# Fitting a helical minibinder to an AcrIIA9 family protein

A phenylalanine on one of the target's helices marks this site, with a proline and a valine to one side and a methionine and isoleucines to the other. The target is an AcrIIA9 family Cas9 inhibitor from Lachnospiraceae, possibly a single domain of the protein. All structures and binding effects described here were computed, and none has been tested experimentally.

Target sequence: MYDIFGNMDSIEEINACAAGLLQEGDGERILELAEENGIPEVFAQDLIEGRSTKLTDCMNAAIGKLDVEAAGYKNNQIPVEPILDYLKSQCIDEHFAVCVRRRTRSVDECMELIEDKCKKIQKDTGKHYVADMTVFEWARDYFLEA

Starting binder, 71 residues: SRKLYEHKAYQLFSSNYKAAQKIGNKEFEREAADIYYEFMDLAETAPNVEALFKEYEAKFEELRKRIEAAQ

Here is the predicted structure of the unmutated complex.
């Protein structure tokens, strides 16, 4: 994951990289950049063909990161899909979307945090169940944390 | 707000785009993207983004029916 271009911290990095590759005529590398960042191939093709001027935007890039990282997520007892769906819905908030793209935040770390909090609640209270919205708030707060 | 409808349009695009990919139809993939681009371009200056979105939601629904019919 992130093997070709590294883990990029912002849409500014992604779009600058795409612009440089476009100037060099390296369309194949633009396709790889899009794939690595979860950006639909059709958007990369549109940039290559001159139908658009940027590879991605803030919301789309945040959704792309969540998709790529969730696809690599190994099942650790908690289904990732409901949490992923919630986080993607929060990407309408530009500040949240910017926070999601930060390379110091990951789906794996988010899920580890949630798992640890669930284990602590079970240990402290004996409860085997945590409400969905509590879990979603933990996930959102993880990405927002500075 | 406009951001809400831009996100909703992206979700409809993504759903149609993935369905088109599953049946291997590059023309449906392109159609999904074109509907999305057209909405995003018009939404920048639309006086009523909700009304614009409802028009484009219908376009995404028509495309979905065509994709499903092609399976």
């Amino acid at each position: 994951m992130y093997d070709i271009f590294g883990n990029m911290d912002s849409i500014e990095e992604i779009n600058a990289c795409a612009a440089g590759l476009l100037q060099e005529g390296d369309g194949e590398r633009i396709l790889e950049l899009a794939e690595e960042n979860g950006i639909p191939e059709v958007f990369a093709q549109d940039l290559i063909e001159g139908r658009s001027t940027k590879l991605t935007d803030c919301m789309n890039a945040a959704i792309g990161k969540l998709d790529v990282e969730a696809a690599g997520y190994k099942n650790n007892q908690i289904p990732v899909e409901p949490i992923l769906d919630y986080l993607k819905s929060q990407c309408i908030d530009e500040h949240f979307a910017v926070c999601v793209r930060r390379r110091t935040r990951s789906v794996d770390e988010c899920m580890e945090l949630i798992e640890d909090k669930c284990k602590k609640i079970q240990k402290d209270t004996g409860k085997h169940y945590v409400a969905d919205m509590t879990v979603f708030e933990w996930a959102r707060d993880y990405f927002l944390e500075a | 707000s406009r951001k809400l409808y831009e996100h909703k349009a992206y979700q409809l695009f993504s759903s149609n785009y993935k369905a088109a990919q599953k049946i291997g139809n590059k023309e449906f993939e392109r159609e999904a993207a074109d509907i999305y681009y057209e909405f995003m371009d018009l939404a920048e200056t639309a006086p009523n983004v909700e009304a614009l979105f409802k028009e484009y939601e219908a376009k995404f629904e028509e495309l979905r029916k065509r994709i499903e019919a092609a399976q």

That phenylalanine is target F43, which the starting binder surrounded with Y10 and F13 from helix 1 and Y36 and Y37 from helix 2. Binder H7 lay against target M59, S89 and I92, binder Y17 covered target P40 and V42, and binder R30 paired with target D46. Each trial mutated the best design so far, called the template.

## Trial 1

Y10L+Y17K+Y37A ranked far lower than the starting design, which remained the template. Binder Y10 had lain across target F43, M59, N60 and I63, while binder Y17 and Y37 had combined packing with hydrogen bonds to the target's V42 backbone and D46, respectively. The variant could not be placed reliably on the target, plausibly because so much aromatic surface went at once.

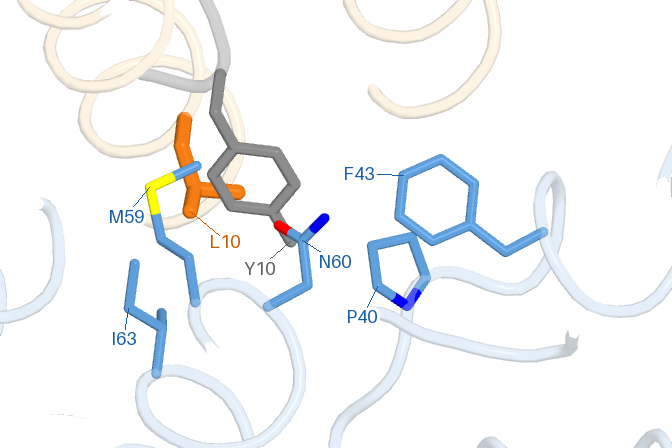
Y10L near target P40, F43, M59, N60 and I63, with the old side chain gray, the new one orange and target residues blue. These views use one predicted model apiece and draw its polar contacts as dashes; some don't hold up in repeat predictions, and the text doesn't count them.

## Trial 2

H7M+Y10F+F13M was a poorer predicted binder and was set aside. In helix 1, M7 kept the histidine's packing but lost its hydrogen bond to the backbone of target K88. Binder F10 no longer reached target M59, and binder M13 held target F43 but let go of P40 and V42. Any of these losses could have contributed.

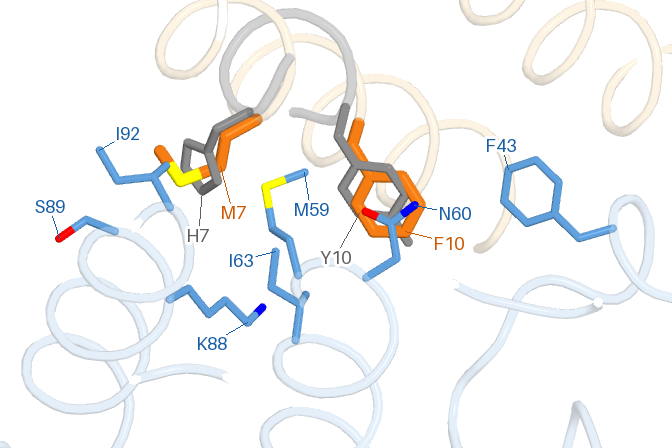
Y10F and H7M beside target F43, M59, N60, I63, K88, S89 and I92.

## Trial 3

Q21K ranked higher and became the template. The glutamine, in helix 1, had no consistent partner, whereas the lysine formed a salt bridge with target E41. A long, positive side chain is a natural match for this acidic edge, and the new pairing probably explains the gain.

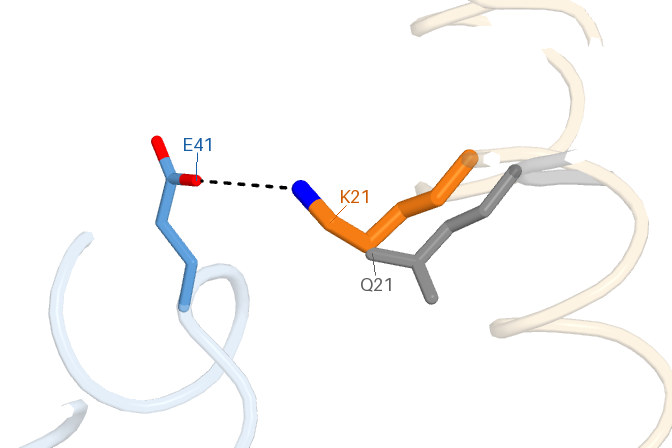
Q21K and target E41.

## Trial 4

With H7W the design ranked lower, so the histidine stayed. The tryptophan kept target S89 and I92 and packed against K88, but gave up M59, and binder Y10 came away from target F43. The fused rings may have been an awkward shape for this spot.

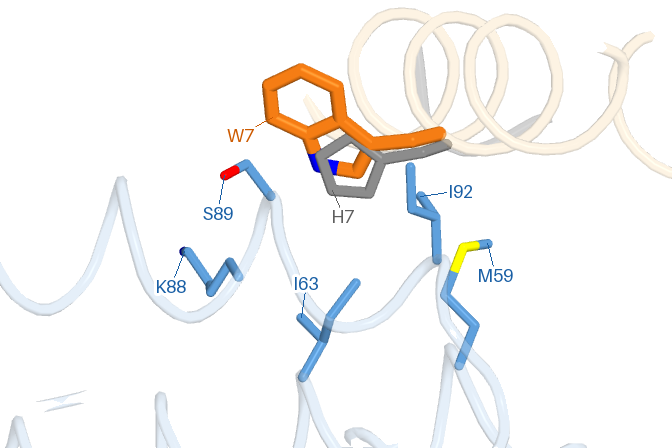
H7W among target M59, I63, K88, S89 and I92.

## Trial 5

H7Y+K8A+Y37N was a much better predicted binder and took over as the template. Binder Y7 kept the histidine's partners, target M59, S89 and I92, and added I63 and K88. Binder position 8 had no stable contact before or after. In helix 2, N37 gave up the tyrosine's packing on target F43 and D46 but still hydrogen-bonded to D46.

Elsewhere, binder L4 settled against target I92, and binder Y36 gained a hydrogen bond to target N60. The binder also lost Y10's packing on target F43, Y17's hydrogen bond to the target's V42 backbone and K21's salt bridge. The broad fit of Y7 is an attractive explanation, but no mutation can be credited separately.

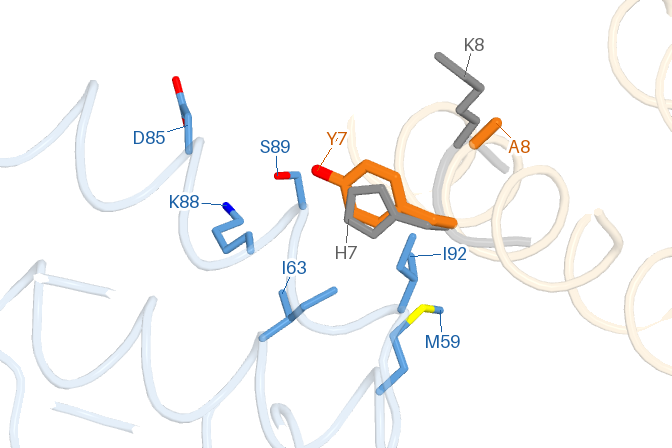
H7Y and K8A, shown with target M59, I63, D85, K88, S89 and I92.

## Trial 6

N37Q ranked lower and was dropped. The amide chemistry was unchanged, but with an extra methylene the hydrogen bond to target D46 disappeared. Binder Y17 regained its bond to the target's V42 backbone, evidently without making up the difference. Position 37 seems to need its donor precisely placed.

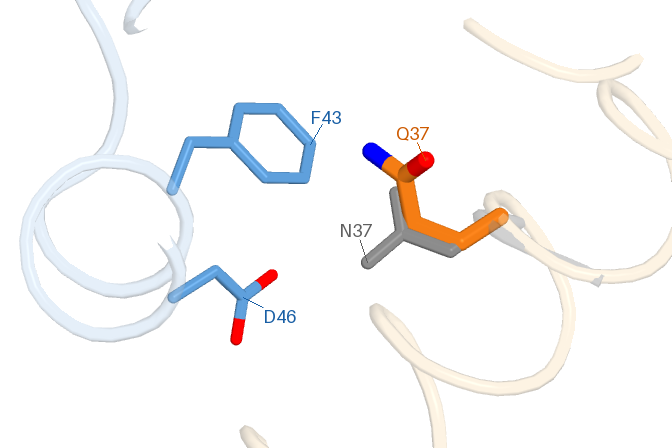
N37Q next to target F43 and D46.

## Trial 7

K3R+Y7K+K21R made a poorer predicted binder than the template. Binder R3, at the start of helix 1, gained a salt bridge to target E94, while binder R21, like the lysine, only grazed target E41. Binder K7 hydrogen-bonded to the target's S89 backbone and kept S89 and I92, but lost M59, I63 and K88. Binder Y36 also lost its bond to target N60. The new polar contacts apparently could not repay those losses.

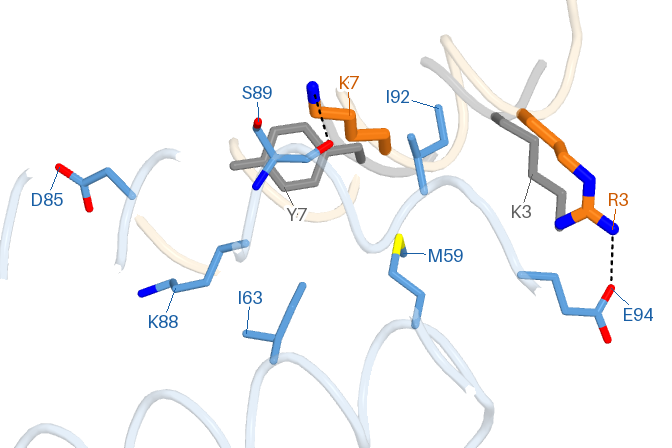
Y7K and K3R with target M59, I63, D85, K88, S89, I92 and E94.

## Trial 8

L4I left the ranking essentially unchanged, and the template kept its leucine. Binder L4 had rested on target I92, which the isoleucine only brushed. This peripheral contact probably contributes little.

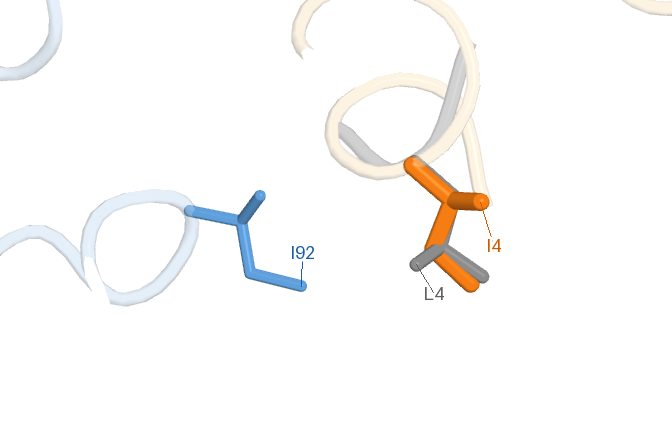
L4I beside target I92.

## Trial 9

F13Y ranked far lower and was rejected. Binder F13 had nestled among target P40, V42 and F43, and the tyrosine lost V42. One turn along helix 1, Y17 lost both its packing on target P40 and a hydrogen bond to the target's E41 backbone. This nonpolar niche seems to have neither room nor a partner for an added hydroxyl.

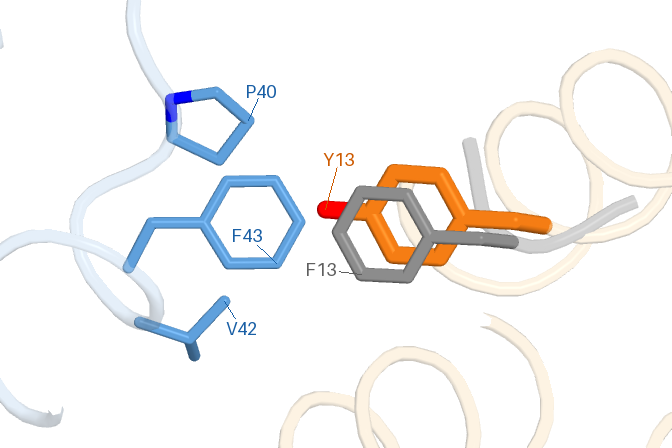
F13Y against target P40, V42 and F43.

## Trial 10

K21H+K26Y+Y36I produced a much poorer predicted binder, leaving the template in place. Binder position 21 lost its faint contact with target E41, and binder position 26 traded a similar one for glancing contacts with target V42 and Q45. Binder I36 still packed against target F43, and binder Y10 returned to that ring, but isoleucine could not hydrogen-bond to target N60. That was the clearest loss, though it may not account for the whole drop.

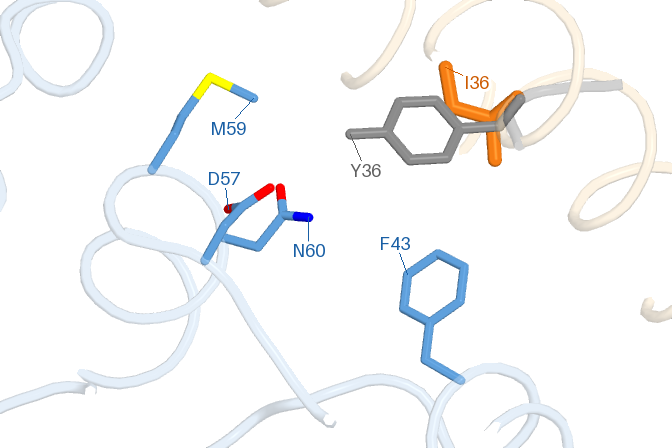
Y36I near target F43, D57, M59 and N60.

## Trial 11

Y10V+F13M+N37H ranked far below the template, and the binder shifted on the target. Binder V10 met target P40 and F43 instead of M59, N60 and I63, binder M13 kept only target V42, and binder H37 packed against target D46 while retaining the hydrogen bond. Binder Y7 slipped off target S89 and I92, and binder Y17 off target P40. New edge contacts, including a salt bridge from binder K21 to target E41, did not compensate. The rings at 10 and 13 may help hold helix 1 in register.

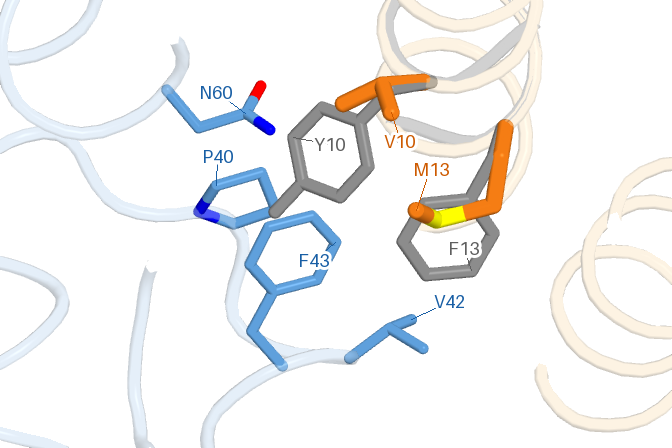
Y10V and F13M with target P40, V42, F43 and N60, the old binder laid onto the new pose.

## Trial 12

R30E was a poorer predicted binder, so the arginine was retained. From helix 2, R30 had formed a salt bridge with target D46 while lying close to the like-charged target R51. The glutamate found no pairing with R51 and merely skimmed target V42. The bridge to D46 appears to outweigh the nearby repulsion.

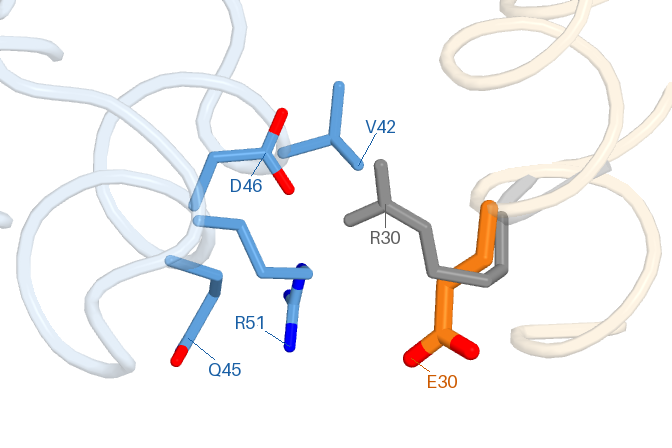
R30E amid target V42, Q45, D46 and R51.

## Trial 13

The ranking fell far lower with L4M+F13V+N37V, which was discarded. Binder M4 hardly reached target I92, and binder V13 lost hold of target P40, V42 and F43. Binder V37 lay loosely by target F43 and D46 with no side-chain donor. Given the earlier single mutations, positions 13 and 37 are the likelier causes.

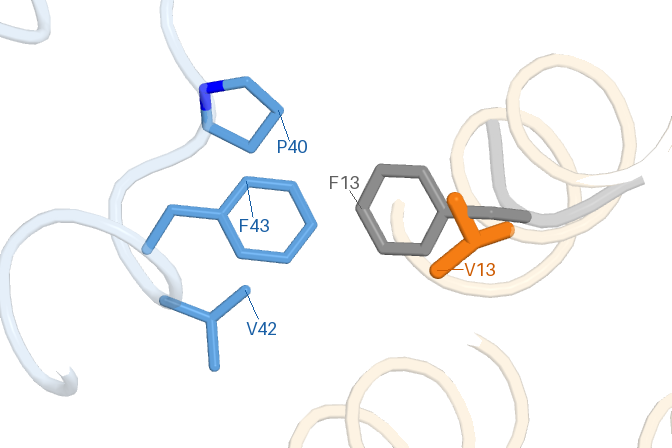
F13V facing target P40, V42 and F43.

## Trial 14

E6D+Y7N+Y10F ranked lower and was not kept. Binder position 6 remained at the fringe of target M59, and binder F10 preserved the tyrosine's packing on target M59, N60 and I63. Binder N7 hydrogen-bonded to the target's K88 backbone but packed only against M59 and I92. As with lysine here, a backbone hydrogen bond seemed a poor exchange for the ring's coverage.

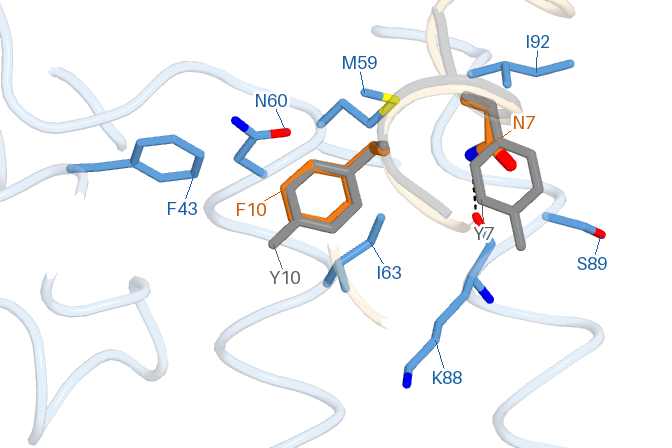
Y7N and Y10F alongside target F43, M59, N60, I63, K88, S89 and I92.

## Trial 15

L4I+K21R+A51E ranked about level with the template and did not replace it. Binder I4 again loosened the contact with target I92, and binder position 51, in helix 3, had no steady partner either way. Binder R21 formed a salt bridge with target E41, so that pairing does not guarantee a gain.

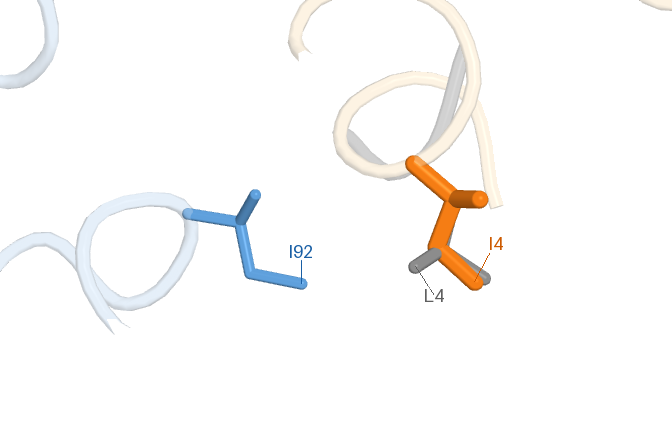
L4I and its neighbor, target I92.

## Trial 16

E29F was a far poorer predicted binder and went no further. The glutamate, in helix 2, had only just reached target V42, yet with phenylalanine there was no dependable model of the complex. The contacts do not explain so large an effect.

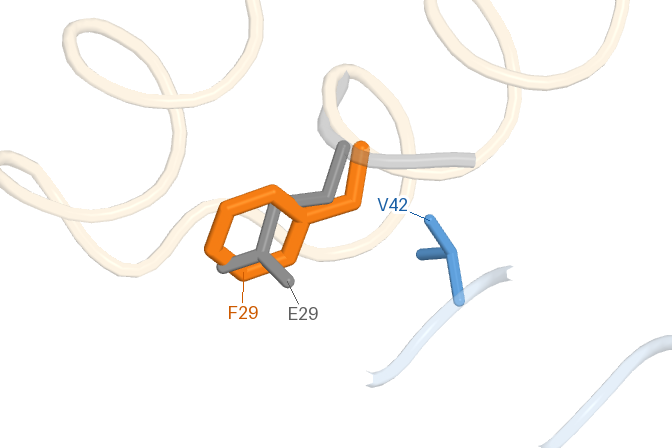
E29F near target V42, with the variant laid onto the earlier design's pose.

## Trial 17

R30L ranked lower, and the template stood. The leucine made only marginal contact with target V42 and R51, while binder Y17 regained its bond to the target's V42 backbone. Since neutral and acidic replacements both fared worse, the lost salt bridge to target D46 is the simplest explanation.

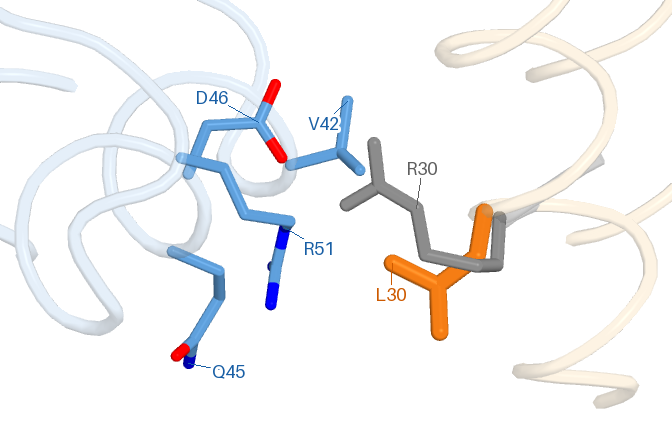
R30L among target V42, Q45, D46 and R51.

## Trial 18

K3L+Y36Q+N37S ranked far lower and was abandoned. Binder K3 had been only lightly in touch with target I92, but binder Y36 and N37 had anchored helix 2 to target F43, N60 and D46. No trustworthy binding mode emerged, suggesting that glutamine and serine, though polar, could not reproduce that arrangement.

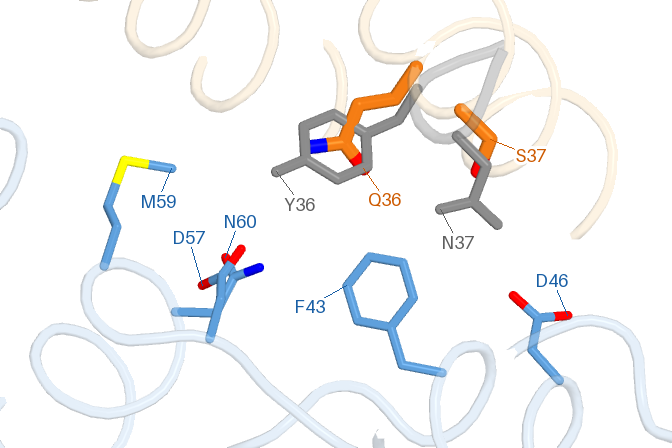
Y36Q and N37S with target F43, D46, D57, M59 and N60.

## Trial 19

K3R+E29S+R30I gave a much poorer predicted binder, which was not adopted. Binder R3 packed against target I92 and paired with E94, while binder S29 and I30 only grazed target V42. The salt bridge to target D46 was gone again. The drop exceeded those from changing R30 alone, so the other mutations or the isoleucine itself may have added to it.

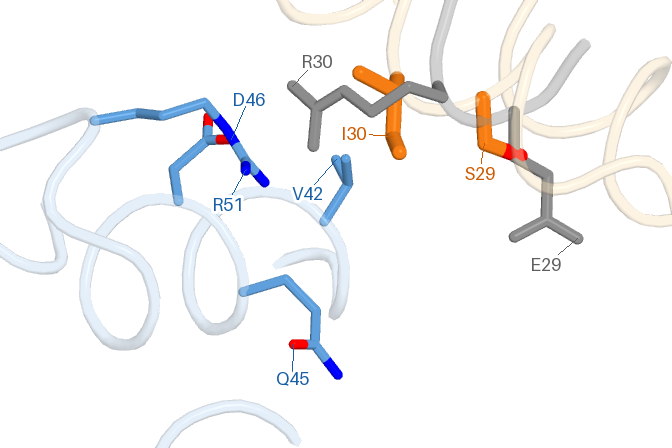
R30I and E29S beside target V42, Q45, D46 and R51.

## The resulting design

The best design came from trial 5 and carried H7Y+K8A+Q21K+Y37N. It ranked far higher than the start, and its interface was modeled with confidence.

Final binder: SRKLYEYAAYQLFSSNYKAAKKIGNKEFEREAADIYNEFMDLAETAPNVEALFKEYEAKFEELRKRIEAAQ

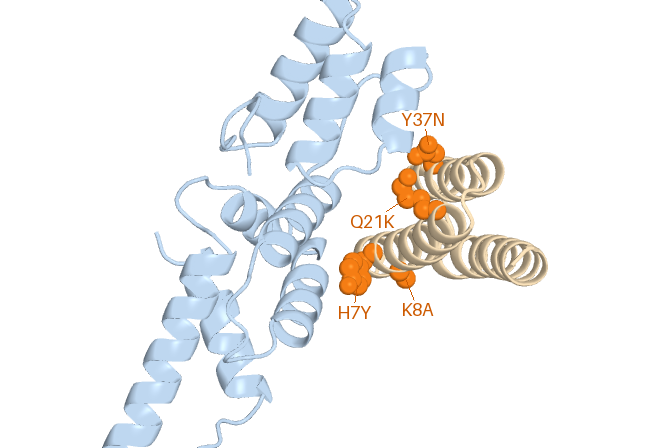
The whole final complex, with the target pale blue, the binder pale orange and side chains that differ from the start as orange spheres.

## What this target wants

The predictions favor a row of aromatic rings along binder helix 1. Position 7 did best as tyrosine, spanning target M59, I63, K88, S89 and I92. Position 13 suited phenylalanine, against target P40, V42 and F43. Tyrosines at 10 and 17 covered the target's M59, N60 and I63 patch and its P40 and V42 edge, although neither was mutated alone.

On helix 2, the models favor R30 and N37 both engaging target D46, a small A33 against target V42, and Y36 packing on target F43 while hydrogen-bonding to N60. Lysine at binder position 21 helped early, but its bridge to target E41 did not persist, and position 4 accepted leucine or isoleucine.

The predictions argue against tryptophan at binder position 7, a hydroxyl on the ring at 13, phenylalanine at 29, loss of the positive charge at 30 and glutamine at 37. Salt bridges at the rim never rescued a variant that had given up central contacts.